A nanobody against a metal-binding protein from Acetobacteraceae

The target is a metal-binding protein from Acetobacteraceae, possibly just one domain of it, and the binder is a nanobody of 113 residues. All structures and changes in binding described here come from prediction, not from measurement.

Target sequence: MPASVTHSASPPTSPPAAAEGPVLHVCTTCRRGGPAMENPPGAQLLDRLQTVLDASPQPITLRPVACLAACDRGCTAAIAMPNRWTWLLGHLGPEKAEDLLAYAKLYAASAKGTVMPSRRPASLSDMILGRVPAAKQEPS

Starting nanobody: QVQLVESGGGLVQPGRSLRLSCAASGYPIRYLAMAWYRQAPGKQRELVASIYTYGTANYADSVKGRFTISRDNGKNTVYLQMNSLKPEDTAVYYCNVRHTEYWGQGTQVTVSS

Folding the sequences together gives this model.
Amino acid sequence: MPASVTHSASPPTSPPAAAEGPVLHVCTTCRRGGPAMENPPGAQLLDRLQTVLDASPQPITLRPVACLAACDRGCTAAIAMPNRWTWLLGHLGPEKAEDLLAYAKLYAASAKGTVMPSRRPASLSDMILGRVPAAKQEPS
Amino acid sequence: QVQLVESGGGLVQPGRSLRLSCAASGYPIRYLAMAWYRQAPGKQRELVASIYTYGTANYADSVKGRFTISRDNGKNTVYLQMNSLKPEDTAVYYCNVRHTEYWGQGTQVTVSS
């Protein structure tokens, strides 16, 4: 007898609406080539981003991730937004959190998600590891 | 991936207390800013309290002095102690990793005489 999947509609639980803006994936296990640590540099970067955002809000969603497959170029992150290029970012660290958020504003303001190198914060001059074209947003 | 499960909600009389728990799995909360939000029927969700890795807590004006957020990193759990409850505190309470898409499914708190 085939299983009949009757998914009764739950009342919508209203998770708070996400801020309009990019998603920033942050690798939290990144050690920057250092030894295993209780509080690795990637986790420190995430903490600093949360702190900066509370003090200076902007539209962005953080997404902790365990690995972006570029640990030797850490710390790493990836920034994405519908209809924009997705960029893999490296050579980051907790000290760059404010500049990374400044870059994220420029990224979001760009229709394709491209930011000229001369417009990026200077501390991020070597962060670009690669990019992929925008994934199309599926209609809901 | 972080999973959050709230518990401890219920029906209580005004003036009483409840303690909510938010059990996290999949990632250590010791590195995360955590928050409680609430949403009453027909209203927008509001931030109730937040707690940071360095221990600082912030509260909405409507709950200051009555609610306390705390964390137990060893149990990977965040708490909201709610004292002197009022009917206006009636809502679904949600646990959240600040500035992320990770939310619990919520626990109902109803304060009525």
């Amino acid at each position: 007898m085939p299983a009949s999947v009757t998914h009764s509609a739950s009342p919508p639980t209203s998770p708070p609406a996400a801020a309009e803006g990019p998603v920033l994936h942050v690798c939290t296990t990144c050690r920057r080539g250092g030894p295993a640590m209780e509080n690795p540099p990637g986790a420190q970067l995430l903490d600093r981003l949360q702190t900066v955002l509370d003090a200076s809000p902007q539209p962005i969603t953080l997404r902790p991730v365990a690995c972006l497959a570029a640990c030797d170029r850490g710390c790493t992150a990836a920034i994405a937004m519908p209809n924009r290029w997705t960029w893999l970012l490296g050579h980051l660290g907790p000290e760059k959190a404010e500049d990374l958020l400044a870059y994220a504003k420029l990224y979001a303001a760009s229709a394709k998600g491209t930011v000229m190198p001369s417009r990026r914060p200077a501390s991020l001059s070597d962060m670009i590891l690669g990019r992929v074209p925008a994934a199309k947003q599926e209609p809901s | 991936q972080v999973q959050l499960v709230e518990s401890g909600g219920g029906l209580v009389q005004p003036g009483r207390s409840l303690r909510l728990s938010c059990a996290a799995s999949g990632y250590p909360i010791r590195y995360l800013a955590m928050a409680w939000y609430r949403q009453a029927p027909g209203k927008q969700r509001e931030l109730v309290a937040s707690i940071y890795t360095y221990g600082t807590a912030n509260y909405a004006d409507s709950v200051k002095g009555r609610f306390t957020i705390s964390r137990d990193n060893g149990k990977n759990t965040v708490y909201l102690q709610m004292n002197s409850l009022k009917p206006e505190d009636t809502a679904v309470y949600y646990c959240n990793v600040r500035h992320t898409e990770y939310w619990g499914q919520g626990t109902q708190v109803t304060v009525s005489s």

Residues are numbered sequentially along each chain, not by an antibody scheme. The site on the target includes a helical face (Ala43, Leu46, Asp47, Gln50, Thr51, Leu53 and Asp54), a strand from Thr61 to Val65, and loop residues such as Thr28, Thr29, Asn39, Pro40 and Ala66. The nanobody meets it mainly through its three variable loops, CDR1, CDR2 and CDR3. Each mutant is compared with the parent, the best design up to that point, which at first is the starting nanobody.

Q: How does the nanobody respond to R98E and T100I, both in CDR3?

A: The mutant is expected to be a much weaker binder. In the parent, Arg98 forms a salt bridge with the target's Asp54 and a backbone hydrogen bond with its Gln50, while Thr100 rests against the target's Leu62. The mutant cannot be placed reliably, so its contacts are unknown. Glutamate would put a negative charge beside Asp54, a plausible cause, but the isoleucine may also contribute.

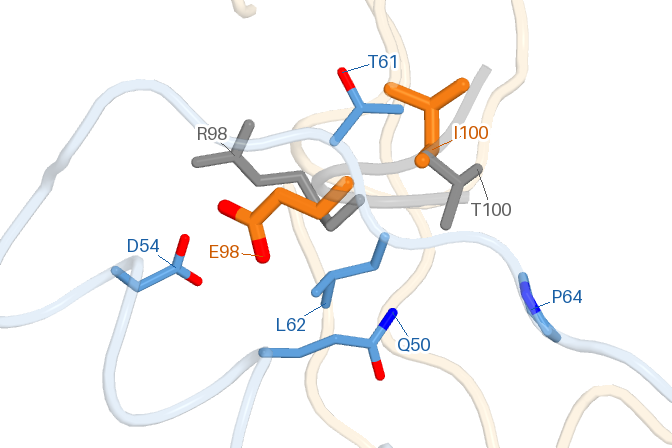
R98E and T100I laid onto the parent's pose near the target's Gln50, Asp54 and Leu62, with old side chains gray, new ones orange and target residues blue. Here and below, any dashes link polar atoms that lie close in one sampled model; the discussion ignores those that don't recur across predictions.

Q: What does T100F do in CDR3?

A: It comes out behind in the prediction. Thr100 lies against the target's Leu62, and no dependable pose emerges with phenylalanine. A hydrophobic ring might seem a good partner for leucine, but it may be too bulky here. Threonine's branched shape also suits an extended backbone, which could matter beside a target strand.

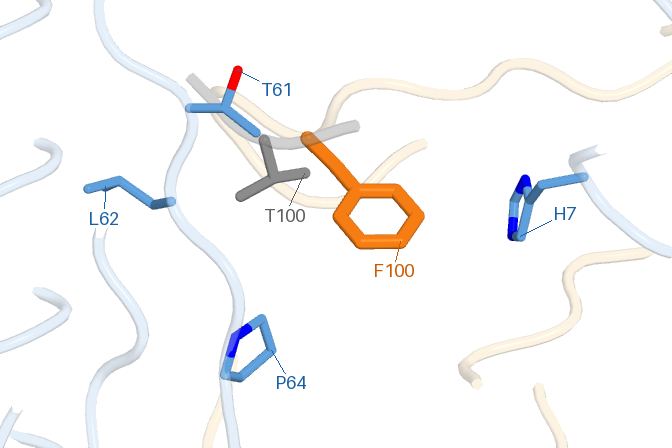
T100F with the target's Thr61, Leu62 and Pro64.

Q: What is the effect of Y27D with R30V in CDR1?

A: The predicted effect is negative. The parent's Tyr27 leans on the target's Thr28 and hydrogen-bonds to it, whereas Arg30 only grazes the target's Glu38. The mutant's position on the target is uncertain. Trading a broad ring for a short, charged side chain seems the likelier cause, though the two mutations are not separated.

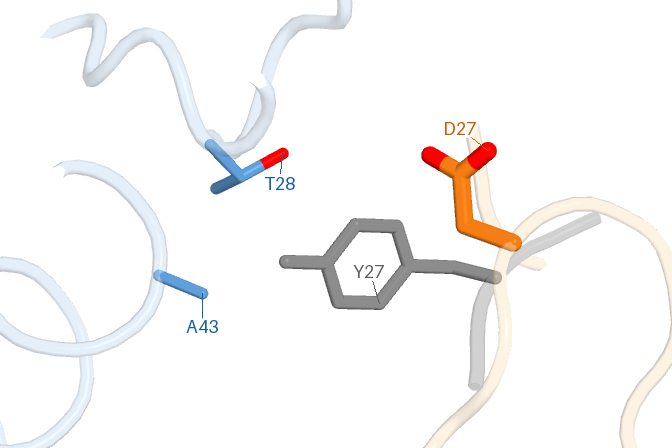
Y27D laid onto the parent's pose, with the target's Thr28 and Ala43.

Q: How does L32N, in CDR1, compare with the parent?

A: Predicted binding is weaker. Leu32 only brushes the target's Leu46 and Gln50, and the asparagine mutant gives no trustworthy arrangement. Such light contacts do not explain the loss well. The leucine may help shape CDR1, or its surroundings may be too hydrophobic for a polar amide.

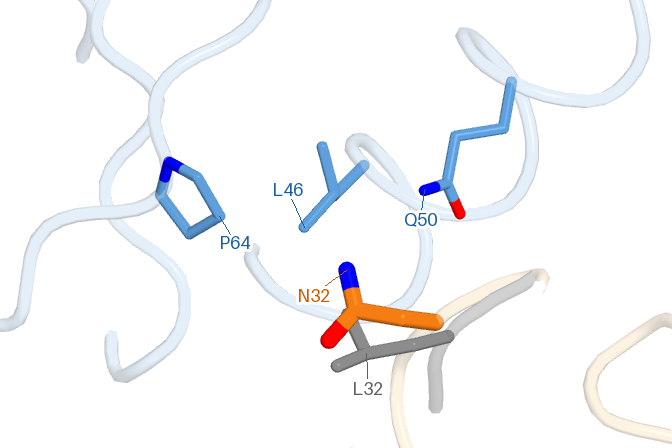
L32N beside the target's Leu46, Gln50 and Pro64.

Q: What happens with L32H in CDR1 and Y54K in CDR2?

A: This mutant is expected to be a weaker binder. It replaces the leucine near the target's Leu46 and Gln50, along with a tyrosine that has no consistent contact in this parent, and its pose is unresolved. The result fits a dislike of polar side chains at binder position 32, but the lysine cannot be ruled out.

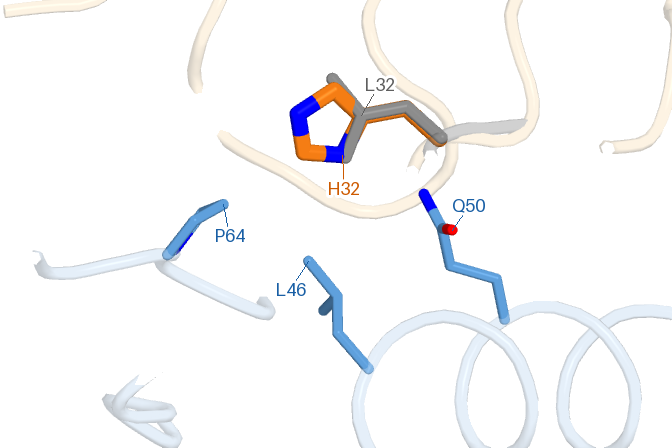
L32H laid onto the parent's pose, near the target's Leu46, Gln50 and Pro64.

Q: What does Y52G do in CDR2?

A: It comes out about level in the prediction, and the parent is kept. Tyr52 lies against the target's Asp54 and hydrogen-bonds to it, while glycine loses both interactions and only skims the target's Asp47. The tyrosine apparently adds little overall. A hydrogen bond seen in a model need not be worth much, since both partners could otherwise bond to water.

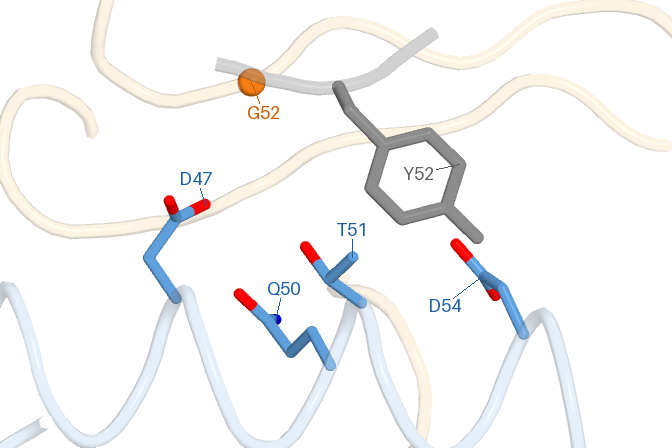
Y52G with the target's Asp47, Gln50, Thr51 and Asp54.

Q: How does R98Y fare in CDR3?

A: The predicted effect is negative. Arg98 pairs with the target's Asp54, and an uncharged tyrosine cannot make that salt bridge. No reliable pose is found, so the fate of the backbone hydrogen bond with the target's Gln50 is unknown. This single mutation shows that the position matters and suggests that its charge is the reason.

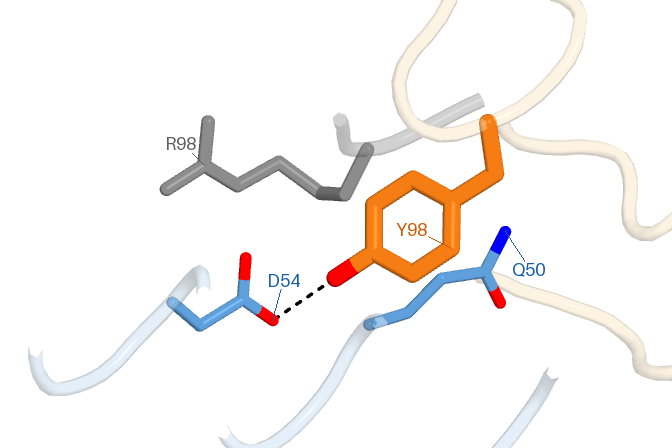
R98Y near the target's Gln50 and Asp54.

Q: What follows from Y52W in CDR2 together with E101W in CDR3?

A: The mutant falls behind in the prediction. In the parent, Tyr52 hydrogen-bonds to the target's Asp54, and Glu101 forms a salt bridge with the target's Arg63. With two tryptophans, the model settles on no clear binding position. Since Tyr52 could be removed at little cost, the lost salt bridge is a reasonable suspect, although either large ring could also crowd the interface.

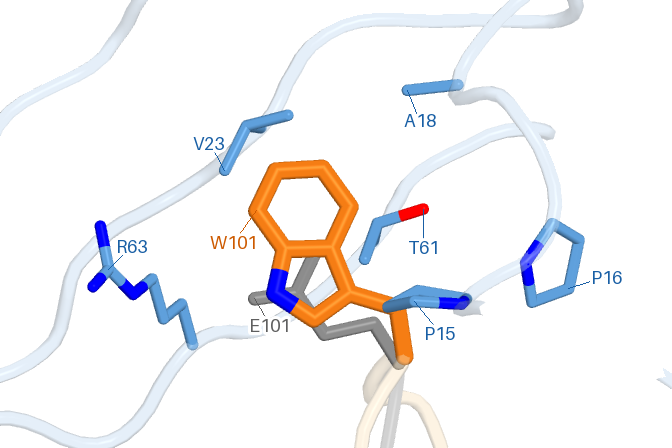
E101W with the target's Pro15, Pro16, Thr61 and Arg63.

Q: What is the result of A33G in CDR1 with R98K in CDR3?

A: Predicted binding is much stronger, and this mutant becomes the parent. Gly33 keeps the backbone hydrogen bond with the target's Gln50 but gives up alanine's close contact with it. Lys98 retains both the backbone hydrogen bond with Gln50 and the salt bridge with the target's Asp54, and now also lies against Gln50. The pose shifts, so that the binder's Tyr27 reaches the target's Ala66 and the framework residue Trp103 leaves the target's Pro16. Two smaller side chains may let the nanobody settle more closely around Gln50, but neither mutation can be credited alone.

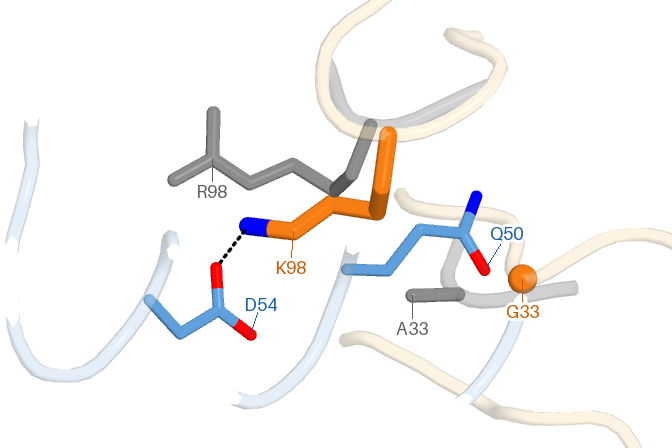
R98K and A33G around the target's Gln50 and Asp54.

Q: How does H99L, in CDR3, affect the design?

A: The predicted effect is strongly negative. His99 nestles against the target's Gln50, Leu53 and Leu62. It hydrogen-bonds to Asp54 and to the backbone of Gln50, and its own backbone pairs with that of Leu62, so it links the target's helix and strand. The leucine mutant has no dependable pose. Leucine could offer hydrophobic contact, but its side chain makes no hydrogen bonds, and this spot probably needs both.

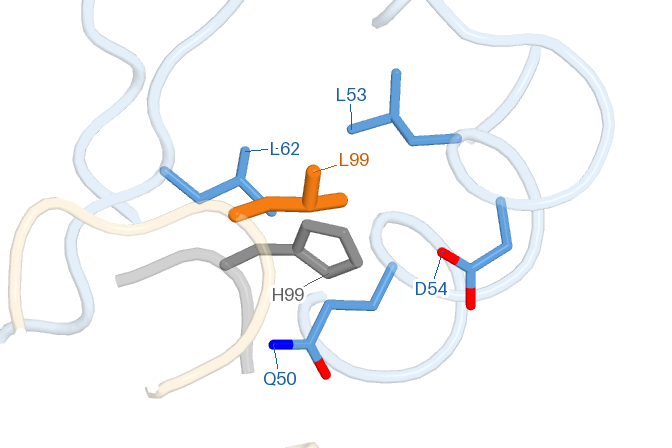
H99L among the target's Gln50, Leu53, Asp54 and Leu62.

Q: What does Y54E do in CDR2?

A: Predicted binding is about the same, and the parent stays. The binder's Tyr54 now rests against the target's Asn39 and Asp47. Glutamate brings a negative charge close to Asp47, and the pose shifts. Repulsion would normally be costly, so the contacts do not explain this result, unless the shift or surrounding water softens it.

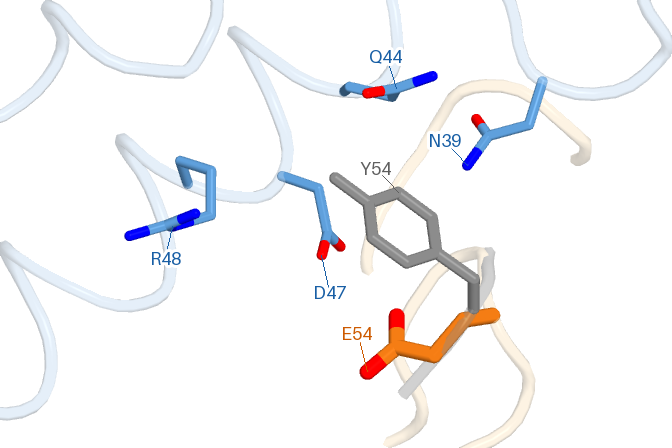
Y54E near the target's Asn39, Gln44, Asp47 and Arg48.

Q: How does Y27F, in CDR1, compare with the parent?

A: The predicted effect is neutral, so the mutation is not kept. Tyr27 hydrogen-bonds to the target's Thr28 and to the backbone of Val65, and lies along Pro64, Val65 and Ala66. Phenylalanine loses the hydrogen bonds but still touches Thr28, Pro64 and Val65. The ring therefore seems to matter more than the hydroxyl, which also fits the earlier loss in the mutant carrying Y27D.

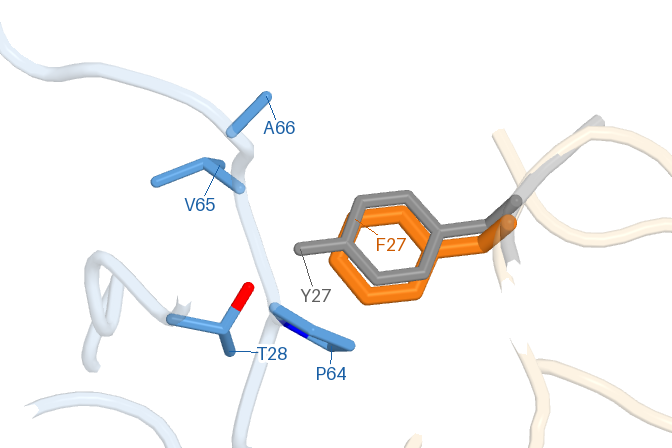
Y27F with the target's Thr28, Pro64, Val65 and Ala66.

Q: What happens with Y31F in CDR1 and Y54D in CDR2?

A: The mutant comes out roughly even in the prediction, and neither mutation is carried forward. Phe31 covers the target's Thr28, Thr29, Pro40 and Ala43 just as Tyr31 does. The new aspartate makes no lasting contact, whereas the binder's Tyr54 touches the target's Asn39 and Asp47. Unless two effects cancel, both the hydroxyl at position 31 and the ring at position 54 are dispensable.

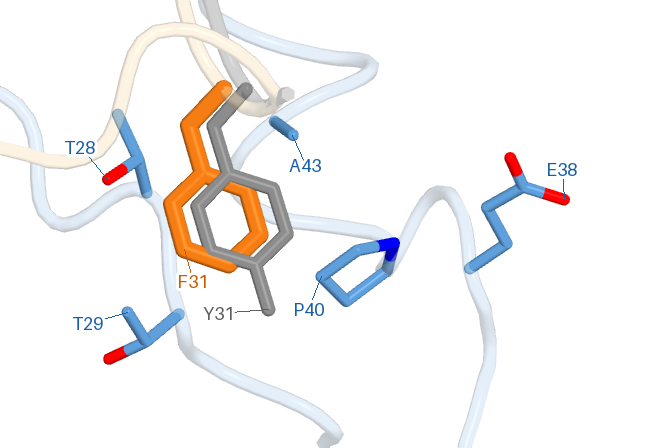
Y31F against the target's Thr28, Thr29, Pro40 and Ala43.

Q: What is the effect of V97S with K98Y in CDR3?

A: The mutant is expected to be a far weaker binder. Tyr98 keeps the backbone hydrogen bond with the target's Gln50 and sits against both Gln50 and Asp54, but the lysine's salt bridge is gone. Ser97 loses valine's faint contact with Gln50. Together with R98Y, this suggests that filling the space beside Asp54 is no substitute for matching its charge. The serine may add to the loss, perhaps by unsettling the base of the loop.

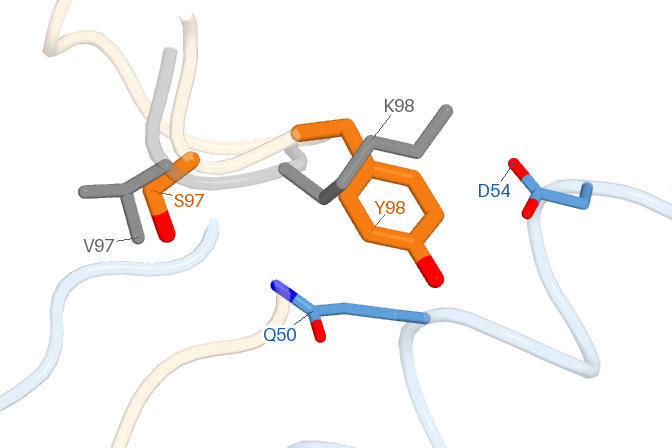
K98Y and V97S near the target's Gln50 and Asp54.

Q: How does T53N fare in CDR2?

A: It comes out ahead in the prediction and becomes the parent. Thr53 hydrogen-bonds to the target's Asp47 through both side chain and backbone, while Asn53 simply rests against that residue. These contacts do not explain the gain. Asparagine tolerates backbone turns that threonine disfavors, so it may suit the shape of the loop better.

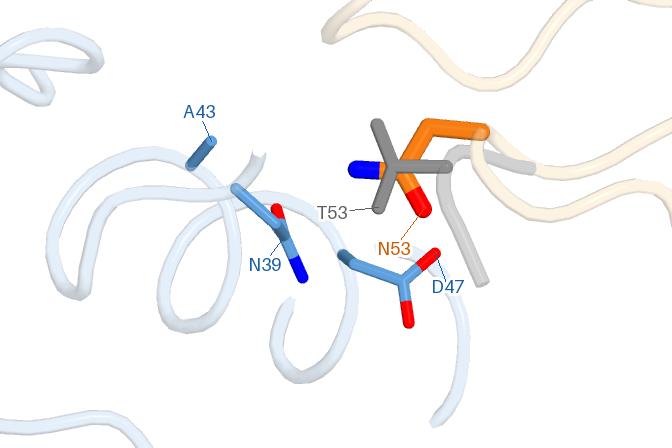
T53N beside the target's Asn39, Ala43 and Asp47.

Q: What does Y52R do in CDR2?

A: The mutant is expected to be a much stronger binder, and it becomes the parent. Tyr52 lies against the target's Gln50 and Thr51 and hydrogen-bonds to its Asp54. Arginine instead forms a salt bridge with the target's Asp47, while the binder's Asn53 loses contact with that residue. Since glycine here made little difference in an earlier parent, the gain probably comes from the new charge pair rather than from removing the ring.

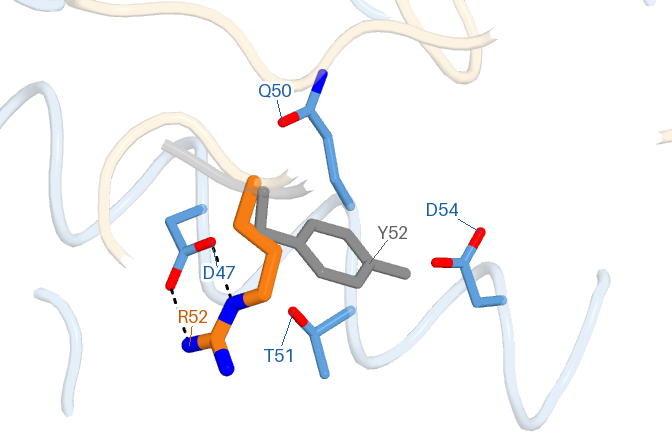
Y52R with the target's Asp47, Gln50, Thr51 and Asp54.

The best design overall carries A33G, Y52R, T53N and R98K. Its predicted binding is much stronger than that of the starting nanobody, and its interface is modelled with confidence. In that model, Asn53 hydrogen-bonds to the target's Asn39, and Leu32 touches the target's Pro64.

Final nanobody: QVQLVESGGGLVQPGRSLRLSCAASGYPIRYLGMAWYRQAPGKQRELVASIRNYGTANYADSVKGRFTISRDNGKNTVYLQMNSLKPEDTAVYYCNVKHTEYWGQGTQVTVSS

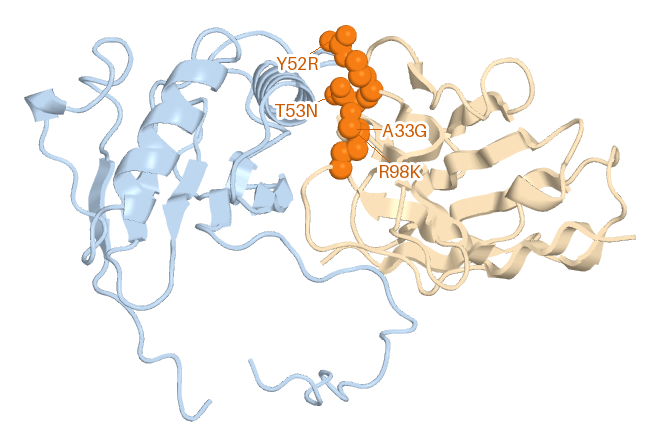
The whole final complex, with the target pale blue, the binder pale orange and the side chains that differ from the start as orange spheres.

For this target, the predictions favor a positive side chain facing each of two aspartates on its helix: the binder's Arg52 for Asp47 and Lys98 for Asp54. They favor His99 between the helix and the strand, where it supplies both close contact and hydrogen bonds. Along the strand, the best design keeps a compact Thr100 by the target's Leu62 and an acidic Glu101 by its Arg63, though the glutamate is never changed alone.

In the binder's CDR1, the predictions support aromatic rings at positions 27 and 31, apparently with or without a hydroxyl, and leucine at 32. Gly33 is favored in combination with Lys98. In CDR2, asparagine is preferred to threonine at 53, while position 54 tolerates tyrosine or an acid. The changes to avoid are loss of the positive charge at 98, leucine at 99, phenylalanine at 100 and asparagine at 32. Aspartate at 27, histidine at 32 and tryptophan at 52 or 101 are also suspect, but each appears only alongside another mutation.